# Sequence changes in an 83-residue minibinder against archaeal ribosomal protein eL30

A phenylalanine in a loop, directly after a lysine and a proline, is the most distinctive feature of the site studied here. The target is the large ribosomal subunit protein eL30 from Archaea, and the binder is a small helical protein. Every structure and every ranking below comes from computation; nothing has been measured at the bench.

Target sequence: MNREDIRKELKKILNTGKVYYGVKQARKAIDRGEAKLIIVADNCPEKEEVQNWNIPKIMFDGDGIELGALCGKPFNVSVLTIVDEGEGRLLRMVK

Starting binder sequence: SLSPEEYFLASLAEARREFREAKENPEERDQKLDMVSLILKAMADVIREEPTPEMVRLAREVIAEMVEPEVAEALRVLREAIA

Here is the predicted structure of the unmutated complex.
Amino acid sequence: MNREDIRKELKKILNTGKVYYGVKQARKAIDRGEAKLIIVADNCPEKEEVQNWNIPKIMFDGDGIELGALCGKPFNVSVLTIVDEGEGRLLRMVK
Amino acid sequence: SLSPEEYFLASLAEARREFREAKENPEERDQKLDMVSLILKAMADVIREEPTPEMVRLAREVIAEMVEPEVAEALRVLREAIA
């Protein structure tokens, strides 16, 4: 999967869709059945827990500070939860 | 790339915006206050690494402004960072 394509589609999701930030919100979204796709930073401390979630996942090629910066956020983002892709087409890229 | 103080100020502006919007948008309150908590903890990290008097003064203002149960842990973390 092309790194540039993932970032491009993710920006579309951020602009036109709905996401939640952090592991706590991801757990809640999964419990509510809202989570469509999970983006995981390469240094996520909760990787073992995240791997056990039954939700499609993309491993982001970068750490949580880089993922946060991509989202326009001033904080570390170890997990980003996609609730609505909007105009983004990232879920199709998961195999 | 932002300096630590610029990063702190940008974070503060976003925390204030999210806090205000949490009051205005009940359906998104939980998500927005959780985001405020994440931002406050990030601000505490900046202070622990490179404190300035302005950062400490602004942190005290935030601690007085954001009195909500949902952000209490983050406020405690911030209070400890400026102690």

The loop phenylalanine is target Phe75, preceded by Lys73 and Pro74. Beside it lie Tyr20 and Tyr21 on a strand, and Lys24, Gln25 and Lys28 on a helix. In the starting model, binder helix 1 faces the loop through Tyr7, Ser11 and Glu14. Helix 2 covers Phe75 with Met35, Leu38, Ile39 and Ala42, and reaches the target's helix with Asp30 and Asp34. Each mutant is compared with the parent sequence, meaning the best design at that point.

## 1. Tyr7, Asp30 and Gln31

This mutant combines tyrosine 7 to phenylalanine, aspartate 30 to glutamate and glutamine 31 to aspartate. In the parent sequence, Tyr7 on helix 1 packs against target Pro74 and hydrogen-bonds to its backbone. On helix 2, Asp30 pairs with target Lys28 and hydrogen-bonds to Gln25, while Gln31 contacts Tyr20. Predicted binding is weaker, and the parent sequence stays. The model gives no trustworthy placement, so new contacts cannot be read. One likely factor is that phenylalanine lacks the hydroxyl Tyr7 uses for its hydrogen bond.

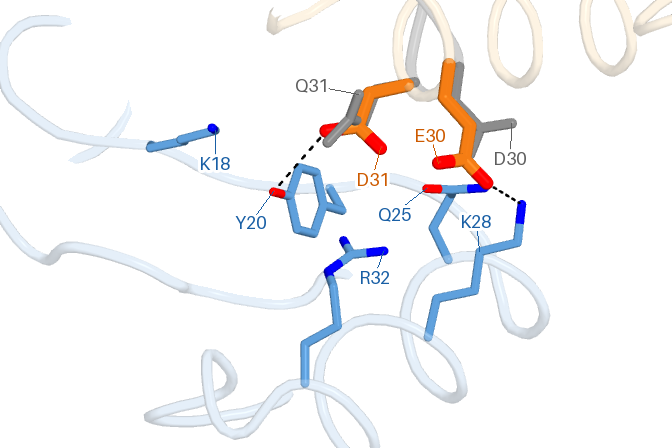
Close-up of aspartate 30 to glutamate and glutamine 31 to aspartate, with old side chains gray, new ones orange, and target residues including Tyr20, Gln25 and Lys28 blue. Throughout, dashed lines are the polar contacts of just the one model drawn; some don't hold up in repeat predictions, and the text doesn't count them.

## 2. Tyr7, Asp30 and Asp34

Here the mutations are tyrosine 7 to glutamate, aspartate 30 to tryptophan and aspartate 34 to asparagine. Tyr7 touches target Pro74, Asp30 pairs with Lys28, and Asp34, one turn further along helix 2, pairs with Lys24 and packs on Gln25. The combination is predicted to be harmful, and the parent sequence is kept. No reliable pose emerges. Tryptophan and asparagine carry no charge, so the loss of two partners for target lysines probably contributes.

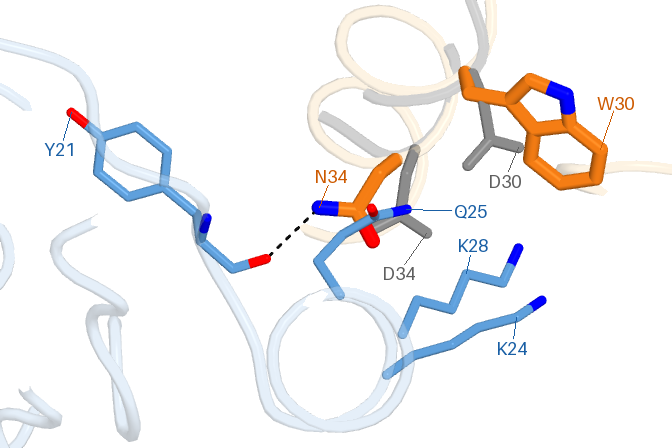
Close-up of aspartate 30 to tryptophan and aspartate 34 to asparagine, near target Lys24, Gln25 and Lys28.

## 3. Gln31, Asp34 and Leu38

Three helix 2 mutations come together: glutamine 31 to glutamate, aspartate 34 to serine and leucine 38 to phenylalanine. The original side chains meet target Tyr20, the Lys24 and Gln25 pair, and Phe75, respectively. This mutant also has weaker predicted binding and is not carried forward. Its interface is too uncertain to describe. Serine cannot replace the charge that Asp34 offers Lys24, which may be part of the cause.

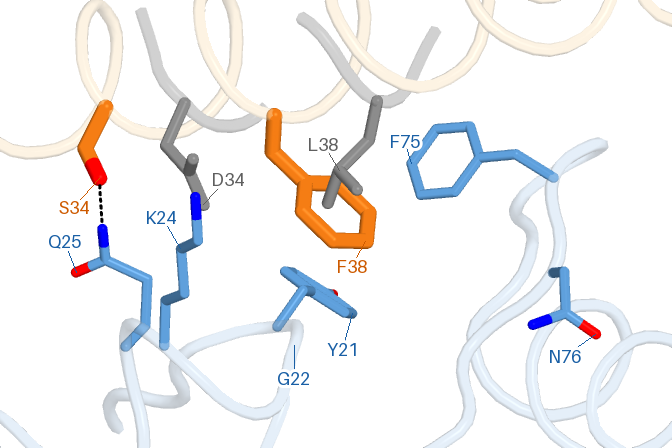
Close-up of aspartate 34 to serine and leucine 38 to phenylalanine, with target Lys24, Gln25 and Phe75.

## 4. Tyr7, Glu14 and Leu38

The mutations are tyrosine 7 to arginine, glutamate 14 to alanine and leucine 38 to valine. Tyr7 holds target Pro74, Glu14 on helix 1 forms a salt bridge with Lys73, and Leu38 packs on Phe75. Predicted binding is essentially unchanged, so the parent sequence remains. The binder shifts on the target: Arg7 now lies against Ile65, Ala14 only grazes Phe75, and Val38 still covers Phe75. Ser11 leaves Pro74 while Ala10 reaches it, and Asp34 packs on Lys24 and hydrogen-bonds to Gln25. These gains may offset the lost salt bridge.

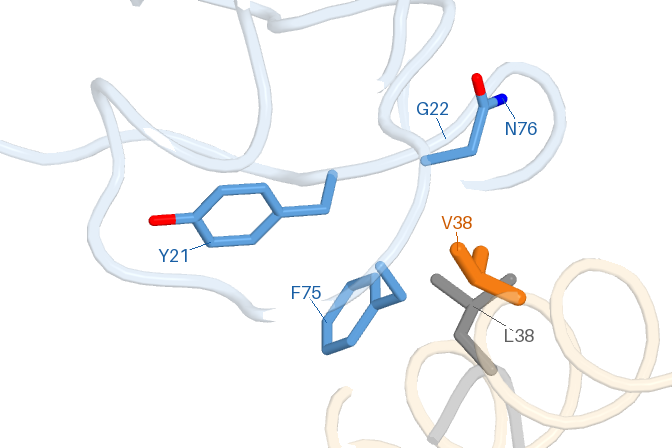
Close-up of leucine 38 to valine, with target Tyr21 and Phe75 nearby.

## 5. Val46

A single mutation, valine 46 to isoleucine, falls on helix 2 where the parent side chain has no lasting contact with the target. It is predicted to be harmless, with no real change in binding, and the parent sequence stays in place. Isoleucine makes no lasting contact either. Exchanging one aliphatic side chain for a slightly larger one away from the interface plausibly matters little.

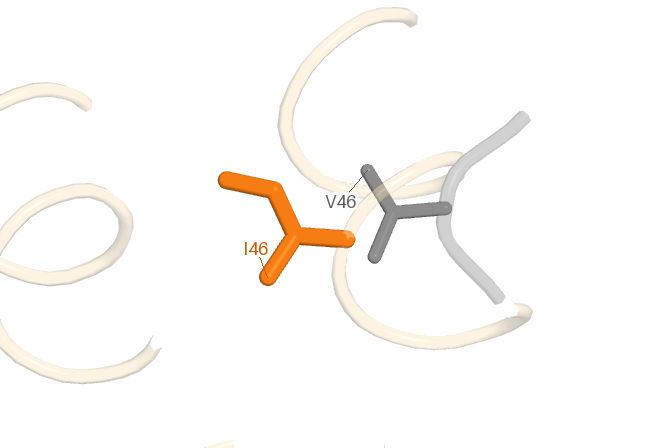
Close-up of valine 46 to isoleucine, where no target residue is close enough to be drawn.

## 6. Glu14, Asp30 and Met35

This mutant carries glutamate 14 to alanine, aspartate 30 to arginine and methionine 35 to glutamine. Glu14 pairs with target Lys73, Asp30 pairs with Lys28, and Met35 in the middle of helix 2 packs on Tyr21 and Phe75. Predicted binding is much weaker, and the mutant is dropped. No dependable pose is available. Two acids facing lysines are gone, and Arg30 would bring positive charge towards Lys28, a likely source of repulsion.

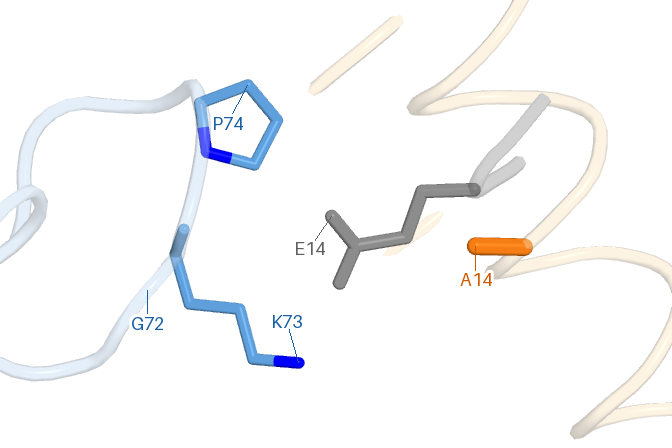
Close-up of glutamate 14 to alanine, laid onto the earlier design's pose beside target Lys73 and Pro74.

## 7. Gln31, Asp34 and Leu38 again

The mutations are glutamine 31 to tyrosine, aspartate 34 to tyrosine and leucine 38 to phenylalanine. They replace the contact with target Tyr20, the salt bridge with Lys24 and a hydrophobic contact with Phe75. The parent sequence survives this comparison, as the mutant is predicted to bind more weakly. Again the placement is unclear. Three larger aromatic side chains may crowd this face, though their separate effects cannot be told apart.

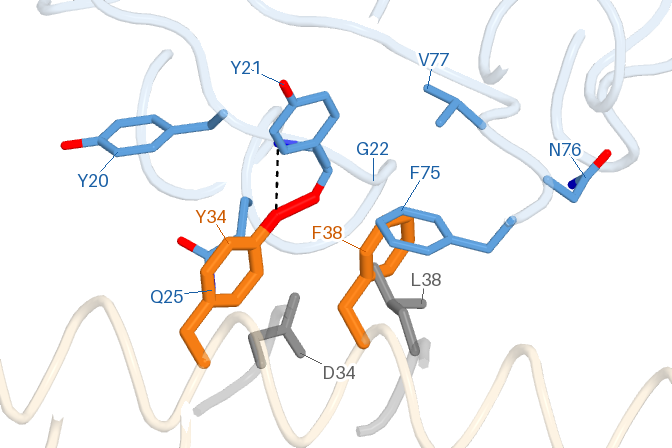
Close-up of aspartate 34 to tyrosine and leucine 38 to phenylalanine, with target Tyr20, Tyr21 and Phe75.

## 8. Gln31, Met35 and Val46

Glutamine 31 to alanine, methionine 35 to glutamine and valine 46 to isoleucine are combined on helix 2. Gln31 hydrogen-bonds to target Tyr20, Met35 packs on Tyr21 and Phe75, and Val46 stands clear of the target. Predicted binding is much stronger, and this mutant becomes the parent sequence. Ala31 still packs on Tyr20. Gln35 keeps both aromatic contacts and adds a hydrogen bond to Lys73, while Met43 gains Pro74. The polar reach of Gln35 may help, but its share cannot be separated from that of Ala31; Ile46 alone made no difference earlier.

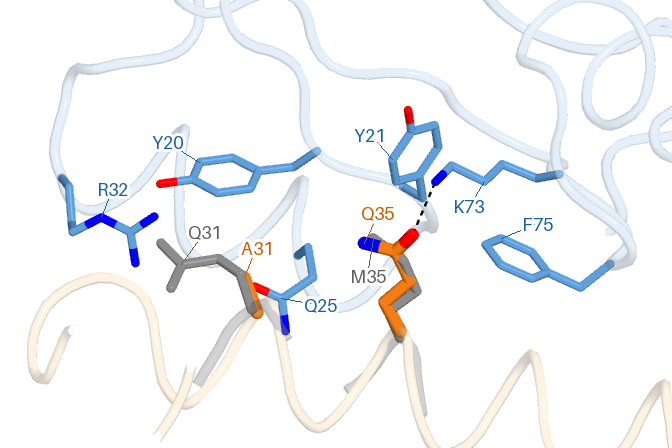
Close-up of glutamine 31 to alanine and methionine 35 to glutamine, with target Tyr20, Tyr21, Lys73 and Phe75.

## 9. Ala31, Ile39 and Met43

Applied to the new parent sequence, the mutations are alanine 31 to phenylalanine, isoleucine 39 to valine and methionine 43 to valine. Ala31 packs on target Tyr20, Ile39 on Pro74 and Phe75, and Met43 on Pro74. The set is predicted to be very harmful and goes no further. The model finds no confident arrangement. Phenylalanine is far bulkier than alanine and may not fit against Tyr20, although the two valines could also contribute.

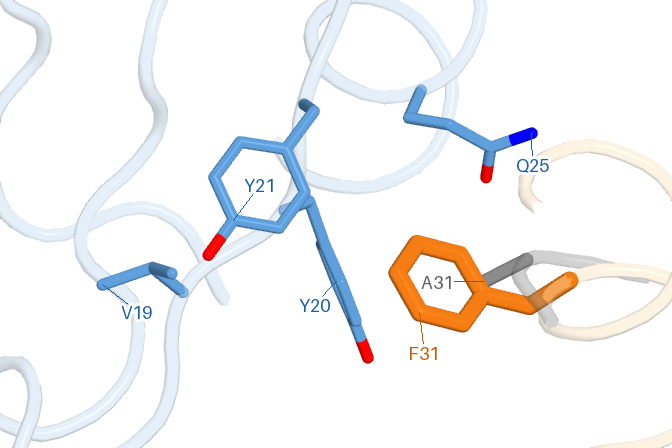
Close-up of alanine 31 to phenylalanine, with target Tyr20 and Gln25.

## 10. Asp34

Aspartate 34 to glutamate is the only mutation. Asp34 forms a salt bridge with target Lys24 and packs on Gln25. Despite the conserved charge, predicted binding is much weaker, and the parent sequence is retained. Glu34 keeps both contacts, so they do not explain the drop. The extra length of glutamate may be poorly accommodated.

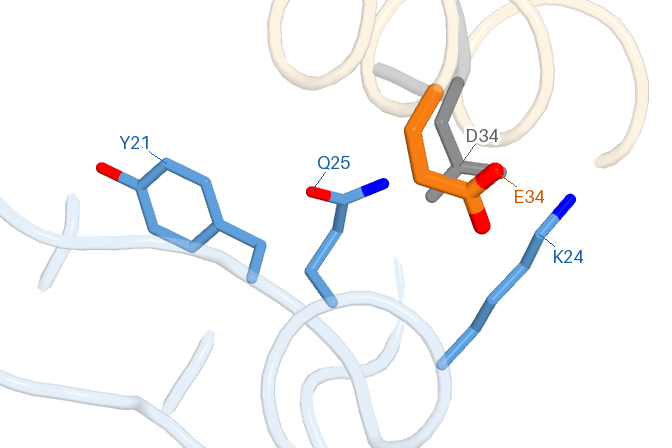
Close-up of aspartate 34 to glutamate, with target Lys24 and Gln25.

## 11. Tyr7

This mutant changes tyrosine 7 to glutamate alone. In the current parent sequence, Tyr7 packs on target Pro74 from helix 1. The mutation is predicted to be harmful, leaving the parent sequence unchanged. Glu7 finds no lasting partner, and contacts are also lost between Gln35 and Phe75 and between Met43 and Pro74. A charged side chain is probably a poor substitute for an aromatic one against proline.

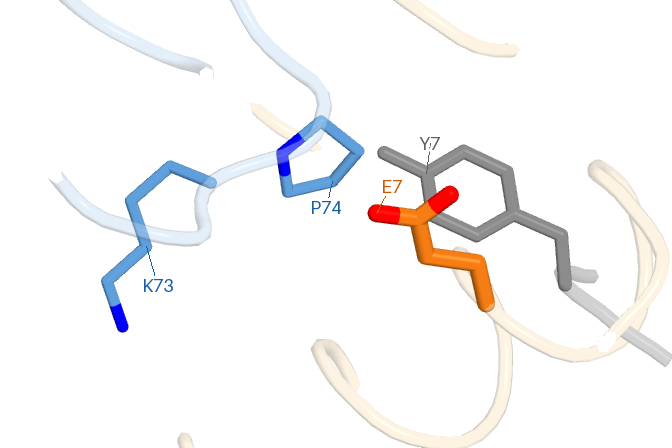
Close-up of tyrosine 7 to glutamate, with target Lys73 and Pro74.

## 12. Glu28

Glutamate 28 to serine is tested alone at the start of the helix 2 contact region. Glu28 forms a salt bridge with target Lys18. Predicted binding falls sharply, and the mutant is set aside. Ser28 has no stable contact, and Ile39 and Met43 both lose Pro74. Losing the negative charge opposite Lys18 is a reasonable partial explanation.

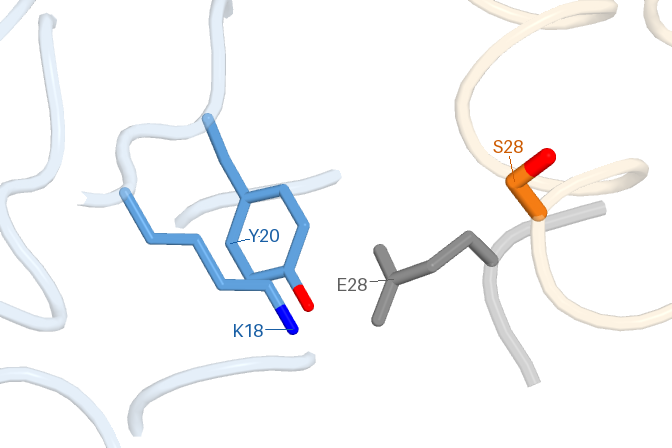
Close-up of glutamate 28 to serine, with target Lys18 and Tyr20.

## 13. Gln35

The mutation is glutamine 35 to tyrosine. Gln35 packs on target Tyr21 and Phe75 and hydrogen-bonds to Lys73. Much weaker binding is predicted, so the parent sequence continues. Tyr35 preserves all of these contacts and also packs on Lys73, yet Ile39 and Met43 separate from Pro74. The larger aromatic side chain may gain locally at the expense of its neighbours.

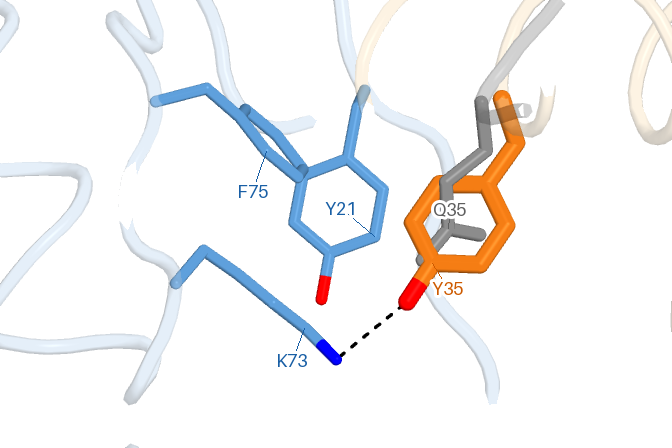
Close-up of glutamine 35 to tyrosine, with target Tyr21, Lys73 and Phe75.

## 14. Tyr7, Ser11 and Glu14

Helix 1 receives tyrosine 7 to phenylalanine, serine 11 to threonine and glutamate 14 to valine. Tyr7 packs on target Pro74, Ser11 lies at its edge, and Glu14 pairs with Lys73. The combination is predicted to be strongly harmful and is not kept. Phe7 and Thr11 both pack on Pro74, but Val14 has no steady partner. Glu28 loses Lys18, Gln35 loses Tyr21 and Ile39 loses Pro74. Valine's inability to pair with Lys73 probably contributes.

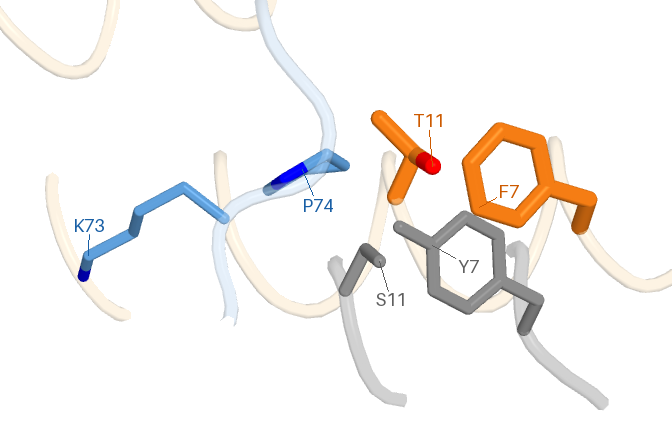
Close-up of tyrosine 7 to phenylalanine and serine 11 to threonine, with target Lys73 and Pro74.

## 15. Glu14

Glutamate 14 to arginine reverses the charge at one helix 1 position, where Glu14 forms a salt bridge with target Lys73. Predicted binding is weaker, and the parent sequence holds. Arg14 instead hydrogen-bonds to the backbone of Gly72. That contact seems not to compensate for placing a positive side chain near Lys73.

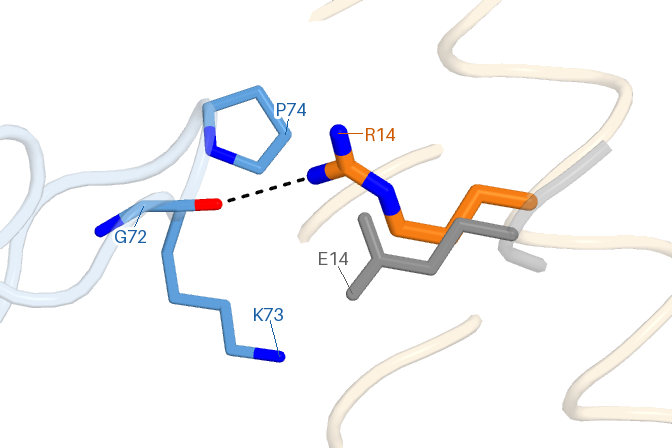
Close-up of glutamate 14 to arginine, with target Gly72, Lys73 and Pro74.

## 16. Leu38

Leucine 38 to methionine is a lone mutation on helix 2, at a side chain that packs on target Phe75. Predicted binding is stronger, and the mutant becomes the parent sequence. Met38 touches both Phe75 and Tyr21, and Asp34 gains a hydrogen bond to Gln25. The longer, flexible methionine side chain likely covers more of the aromatic surface.

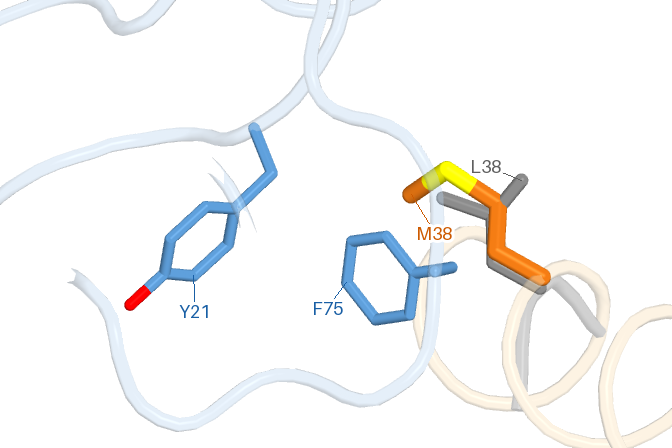
Close-up of leucine 38 to methionine, with target Tyr21 and Phe75.

## 17. Pro51

Proline 51 to arginine lies in a binder loop, away from any stable target contact. The mutation is predicted to be harmful, and the parent sequence is unchanged. Arg51 does not meet the target either, but Asp34 loses its salt bridge with Lys24 and Met43 loses Pro74. The contacts do not show how a distant loop causes this; losing proline's rigidity is one possibility.

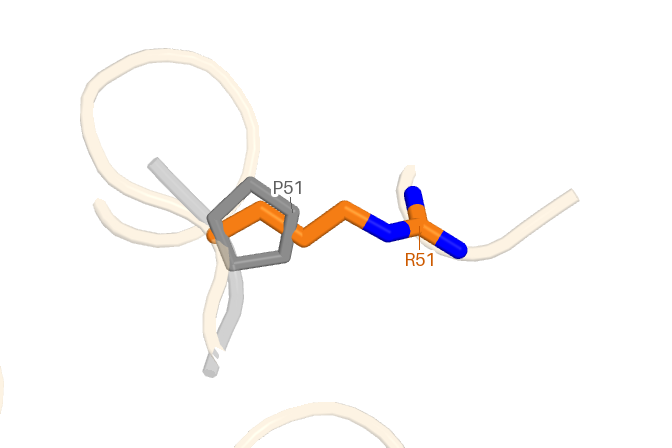
Close-up of proline 51 to arginine, with the old binder laid onto the new pose and no target residue close enough to be drawn.

## 18. Glu5, Phe19 and Ile39

The mutations are glutamate 5 to arginine, phenylalanine 19 to tyrosine and isoleucine 39 to alanine. Glu5 and Phe19, both on helix 1, have no lasting target contact, whereas Ile39 packs on target Pro74 and Phe75. Predicted binding is stronger, and the mutant replaces the parent sequence. Arg5 and Tyr19 remain without stable contacts, and Ala39 only skims Phe75. Tyr7 now hydrogen-bonds to the backbone of Phe75, Ser11 does so to that of Pro74, and Ala10 packs on Pro74. Glu28 loses Lys18 and Tyr20, and Asp34 loses its salt bridge with Lys24. The smaller Ala39 may let helix 1 sit closer to the loop, but the three mutations are not separated.

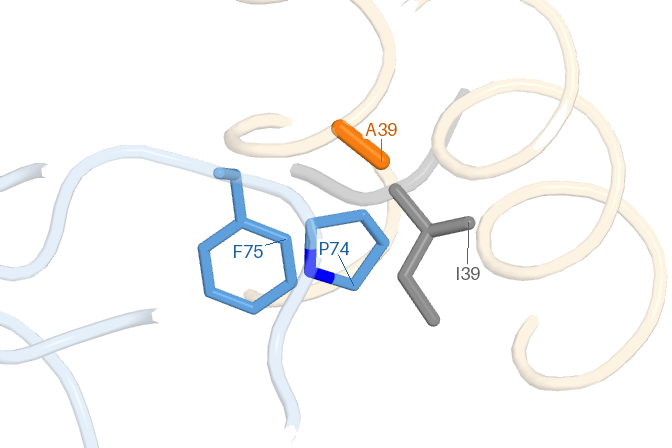
Close-up of isoleucine 39 to alanine, with target Pro74 and Phe75.

## The best design

Mutant 18 is the best design overall, with a large predicted improvement over the starting sequence.

Final binder sequence: SLSPREYFLASLAEARREYREAKENPEERDAKLDQVSMALKAMADIIREEPTPEMVRLAREVIAEMVEPEVAEALRVLREAIA

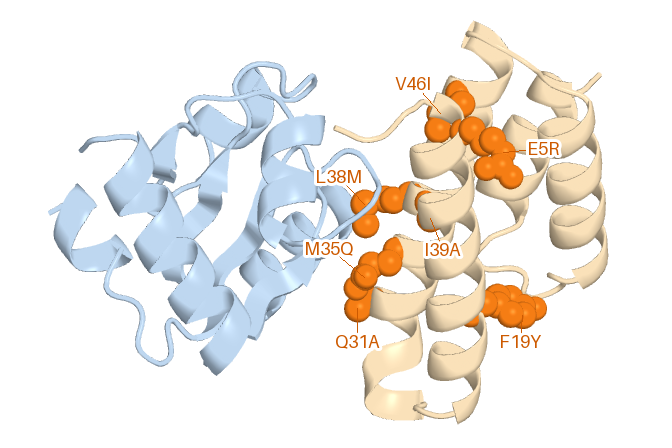
The whole final complex, with the target pale blue, the binder pale orange, and side chains that differ from the start shown as orange spheres.

## What this target wants from a binder

The predictions favor a two-helix grip on the loop around target Phe75. From helix 1, position 7 favors tyrosine, which meets Pro74 and the loop backbone; glutamate alone weakens predicted binding there, though arginine is tolerated in one shifted combination. Position 14 favors an acid facing Lys73. Arginine is unfavorable alone, while alanine and valine appear only in combinations, one of them neutral.

On helix 2, aspartate suits positions 30 and 34, facing the lysines and Gln25. Position 34 is demanding, since even glutamate is much worse; evidence at position 30 comes only from combinations. Small alanine at 31 and polar glutamine at 35 arrive together in a much stronger mutant, so their credit is shared, but tyrosine at 35 is clearly unfavorable. At 38, flexible methionine improves on leucine, and phenylalanine occurs only in weaker combinations. Alanine at 39 is acceptable in the best design, without proof that it helps by itself.

The main things to avoid are positive charge beside Lys73 and extra bulk against Tyr20 and Tyr21, the latter partly inferred from combined mutations. Positions beyond the interface also need care: arginine at 51 is harmful in prediction, while isoleucine at 46 is harmless. Glu28 matters in one parent sequence, yet its target contacts are absent from the final model, so its present value remains open.